Side-chain replacements in a minibinder for the UvrC GIY-YIG domain

The target is the GIY-YIG domain of UvrABC system protein C from Coxiella burnetii.

Target sequence: TGSGVYQIQDAQGKVIYVGKARNLQKRVSSYFRRQLDSKTQAMMAQVQSIQTTITRNENEALLLEASFIKQFRPRYNV

Starting binder: MTEEEKLRARLEELAESDNPKRVFLAALGIAFIVNLQNARAAGVSEELIDRLAREYAEGVERYVRDPTEENLEKLRAIGREGRRQMREAIAQ

All structures and changes in binding described here are computer predictions, with no laboratory measurement behind them.

What happens when the starting binder, the first baseline, takes the replacements R8M and N35I?

Result: Computed binding goes down. In helix 1, M8 keeps arginine's contact with target F32 and adds Y31, while I35 in helix 2 lies more fully against target A45. Binder E16, however, loses its hydrogen bond to target S29, which may offset the added nonpolar contact.

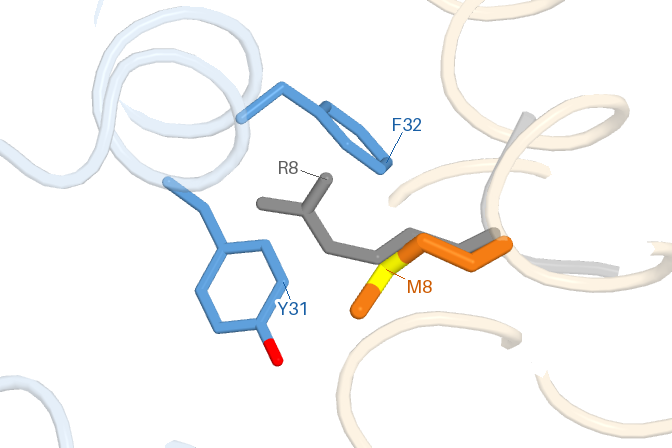
R8M near target Y31 and F32, with the old side chain gray, the new one orange and target residues blue. These views use one predicted model apiece and draw its polar contacts as dashes; the discussion ignores those that don't recur across predictions.

How does the baseline respond to V23Y and N35E in helix 2?

Result: The variant is predicted to bind worse. Y23 meets target Q25 as valine does, and position 35 still only grazes target A45. Despite gains elsewhere, binder A15 loses its backbone hydrogen bond to target Q25 and binder A31 leaves target V47, perhaps because the larger ring shifts the fit.

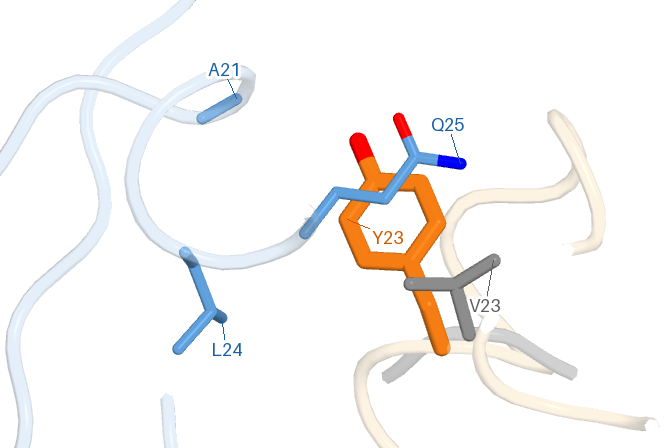
V23Y with target A21, L24 and Q25.

What do A27V and N35L do in the same helix?

Result: The variant scores about level with the baseline and is not kept. Binder A27 hardly reaches target V28, M44 and I50, whereas valine rests against V28 and I50, and L35 meets target A45. Losses elsewhere, including binder I30's contact with target V28, may cancel these gains.

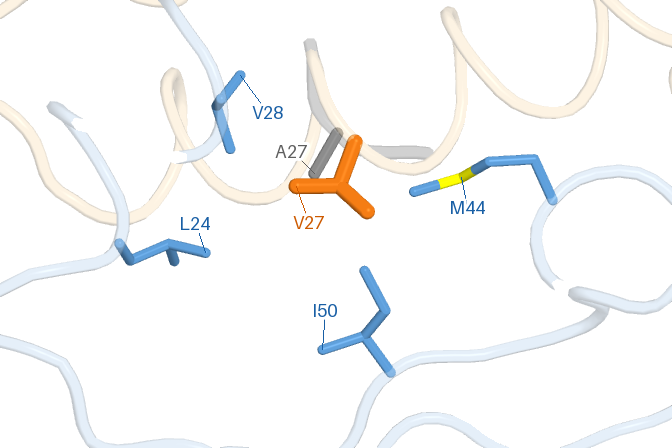
A27V with target L24, V28, M44 and I50.

What about E12A in helix 1 with R76K in helix 4?

Result: The pair is predicted to be harmless, and the baseline stands. A12 still touches target F32, and K76, like arginine, only skims target S49 and I50. Glutamate's charge appears dispensable at position 12.

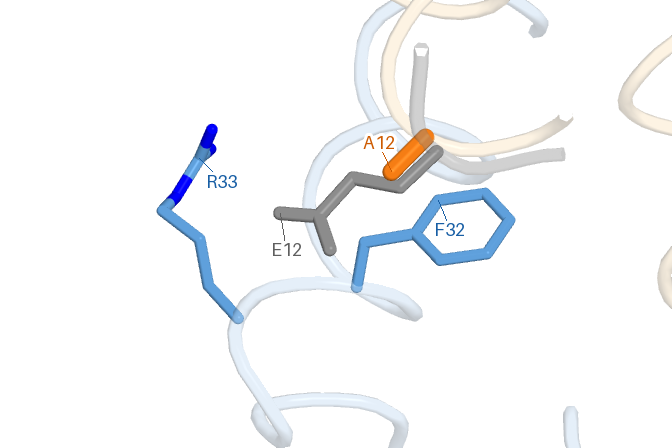
E12A with target F32 and R33.

How do V23L and A31Y fare together?

Result: This variant scores below the baseline. The original V23 and A31 lie against target Q25 and V47, respectively, but the variant cannot be placed reliably on the target. Tyrosine may be too large for position 31, though there are no dependable contacts to show it.

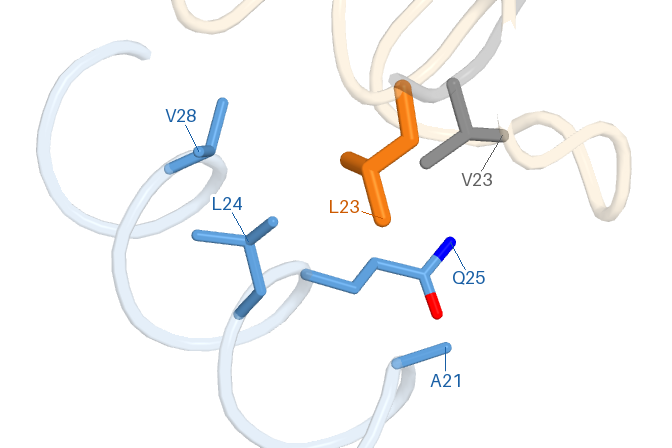
V23L with target A21, L24, Q25 and V28.

What if E12A comes with V34K in helix 2?

Result: The variant is predicted to bind more weakly. A12 stays against target F32, while K34 keeps target A45 but trades M44 for Y31. Hydrogen bonds to target Q25 and S29 disappear. Since E12A is tolerated alongside R76K, the likelier cause is lysine's charge on a largely nonpolar patch.

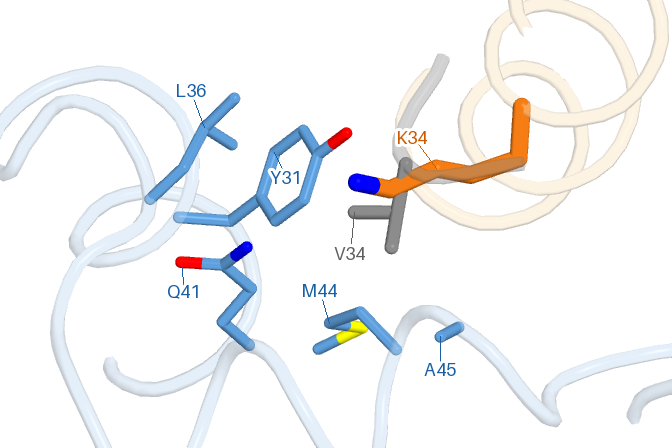
V34K with target Y31, L36, Q41, M44 and A45.

What is the effect of R80Y and R83Q in helix 4?

Result: Together they are predicted to be harmful. Y80 preserves the contact with target Q48, and Q83 forms a hydrogen bond to that residue, which R83 only brushes. These contacts do not explain the decline.

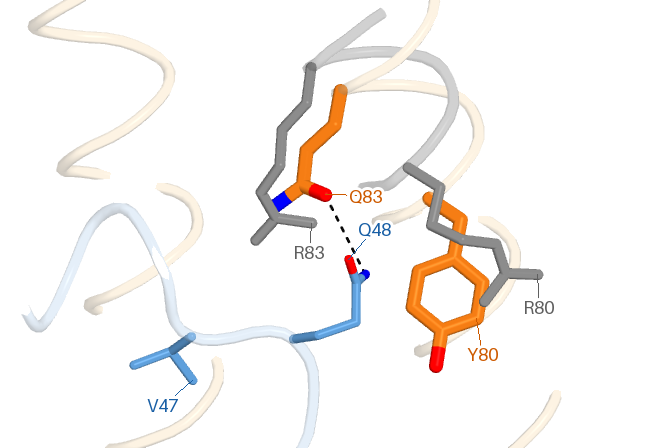
R83Q and R80Y with target V47 and Q48.

What does N35L do alone?

Result: Computed binding is essentially unchanged, so the starting binder remains the baseline. Leucine makes fuller contact with target A45 than asparagine does, but covering this small side chain seems to add little.

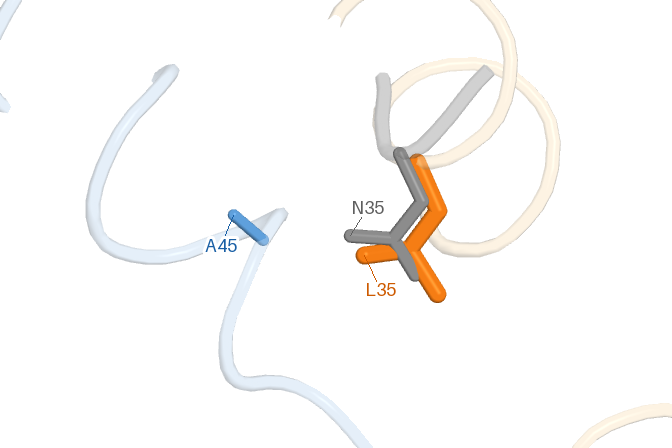
N35L with target A45.

How does E12A perform when paired with A27L?

Result: The variant is predicted to bind far more tightly and becomes the baseline. Where alanine falls short, L27 nestles among target V28, Y31, M44 and I50. A12 retains target F32, and the binder backbone gains hydrogen bonds to target Q25 and S29. Filling the hydrophobic pocket probably explains the gain, since the other E12A variants show no benefit, although A27L is not tested alone.

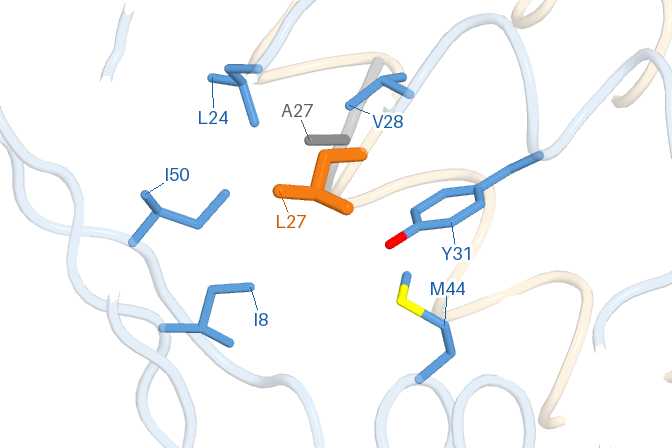
A27L with target I8, L24, V28, Y31, M44 and I50.

What follows from E73I in helix 4?

Result: The variant roughly ties with the new baseline and is set aside. Neither side chain holds a lasting contact with the target, which may be why swapping a charge for a hydrophobic group matters so little.

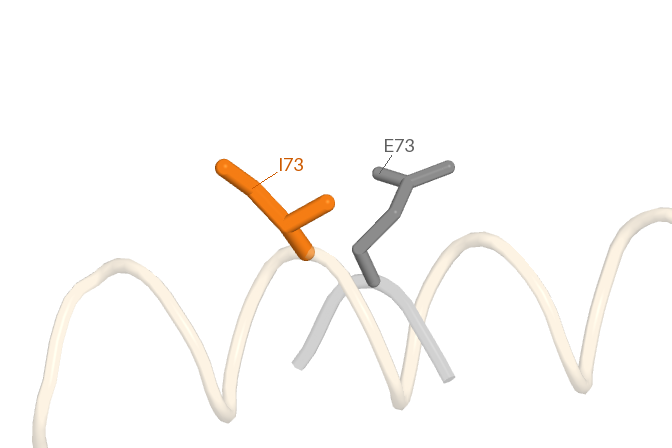
E73I, with no target residue near enough to draw.

What happens with N35D?

Result: Computed binding goes down sharply. In this baseline, N35 hydrogen-bonds to the backbone of target A45, while D35 makes no stable contact. Aspartate cannot donate that bond as asparagine can. Given leucine's harmlessness in the starting binder, the negative charge may matter as well. Binder V23 and F24 also lose touch with target L24.

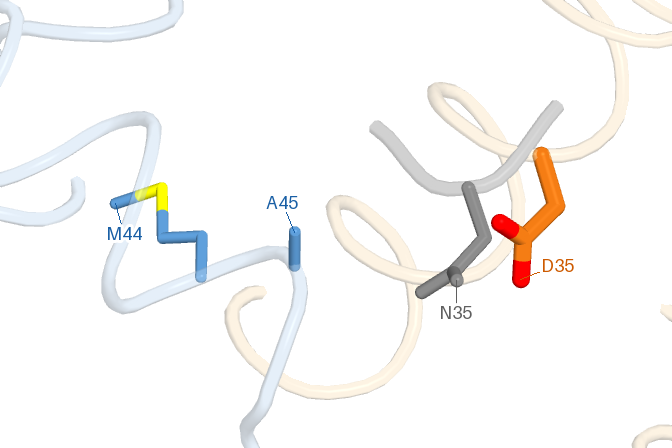
N35D with target M44 and A45.

How do P20E and A31G in helix 2 compare with the baseline?

Result: Predicted binding is about the same, and the pair is not adopted. E20 just reaches target T52, whereas proline has no consistent partner. G31 gives up alanine's close contacts with target M44 and V47, but binder L28 now meets target Q48 and S49, possibly compensating.

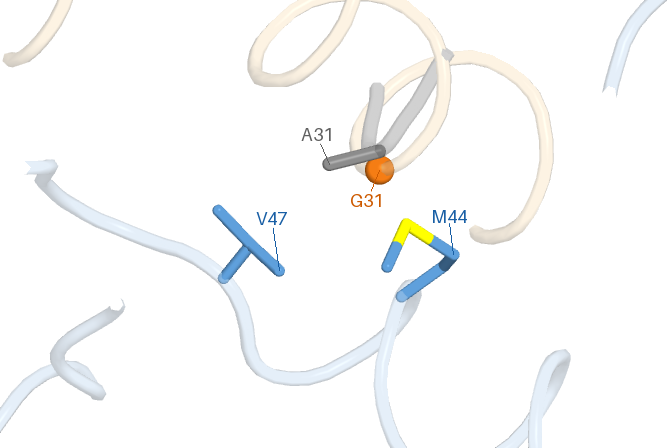
A31G with target M44 and V47.

What comes of combining A12L with R83T?

Result: The variant scores far below the baseline. L12 still touches target F32, but the short T83 loses arginine's hydrogen bond to target Q48. Binder A15 and E16 also lose their hydrogen bonds to target S29, perhaps because leucine nudges helix 1. Either replacement could be responsible.

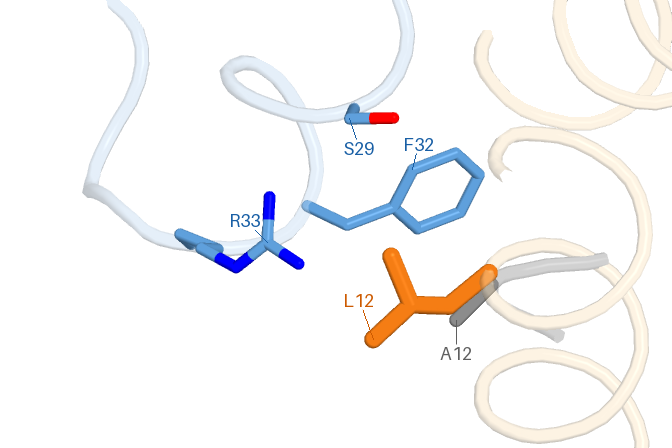
A12L with target S29, F32 and R33.

What if F24V accompanies A31G?

Result: Computed binding goes up, and both replacements enter the baseline. F24 lies against target L24 and T52, whereas V24 meets target I50. G31 again sheds alanine's contacts, only skimming target M44. Smaller side chains may let helix 2 seat better, but neither replacement is tested alone.

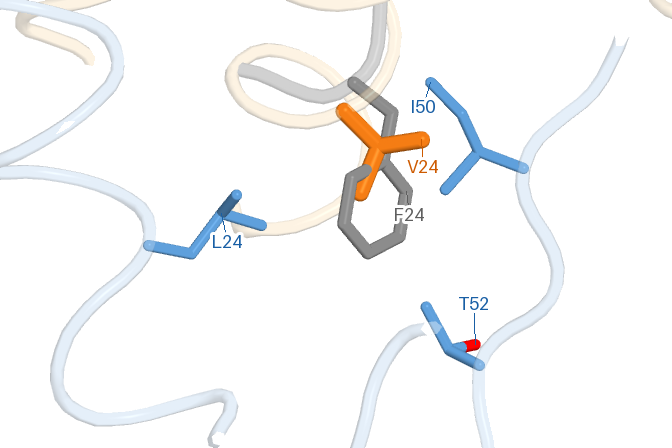
F24V with target L24, I50 and T52.

What does I30L change in helix 2?

Result: The variant is predicted to bind better, and the replacement is kept. Leucine touches the same target residues as isoleucine, Y31, F32 and M44, so its different branching may simply fit them better. Binder A15 gains contact with target V28 and S29, and binder A26 with target F32, although the hydrogen bonds from binder E16 to target S29 and from binder S17 to target Q25 are lost.

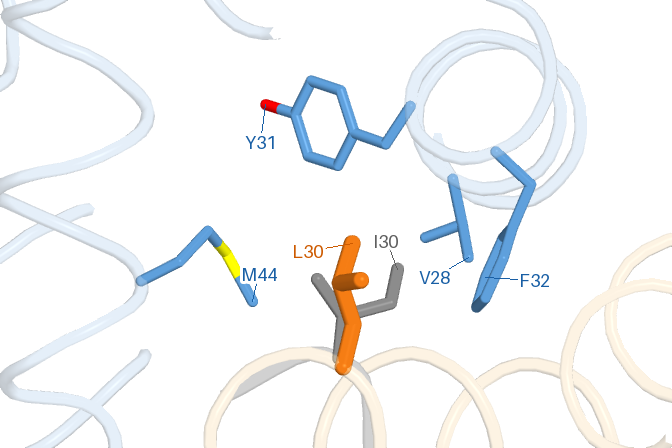
I30L with target V28, Y31, F32 and M44.

The best design overall carries E12A, F24V, A27L, I30L and A31G. It is predicted to bind far better than the starting binder, with a confidently modelled interface.

Final binder: MTEEEKLRARLAELAESDNPKRVVLALLGLGFIVNLQNARAAGVSEELIDRLAREYAEGVERYVRDPTEENLEKLRAIGREGRRQMREAIAQ

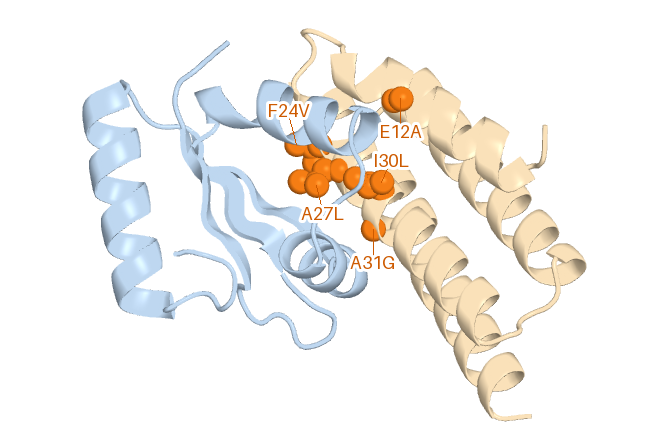
The final complex, with the target pale blue, the binder pale orange and side chains that differ from the start as orange spheres.

For this target, the predictions favor a binder whose helix 2 presents a closely fitted hydrophobic face. Leucine at position 27 reaches target I8, V28, Y31, M44 and I50, and leucine at 30 covers target Y31, F32 and M44. Valines at 23, 24 and 34 flank them, with a small residue at 31. On helix 1, binder R8, L11, A12 and A15 surround target F32. At the polar edge, the predictions favor a neutral residue at 35, where asparagine bonds to the backbone of target A45, and arginine at 83 beside target Q48.

The clearest thing to avoid is aspartate at binder position 35. With less certainty, because the replacements come in pairs, the predictions also disfavor glutamate at 35, lysine at 34, leucine at 12, bulkier side chains at 23 and 31, and shorter ones at 83.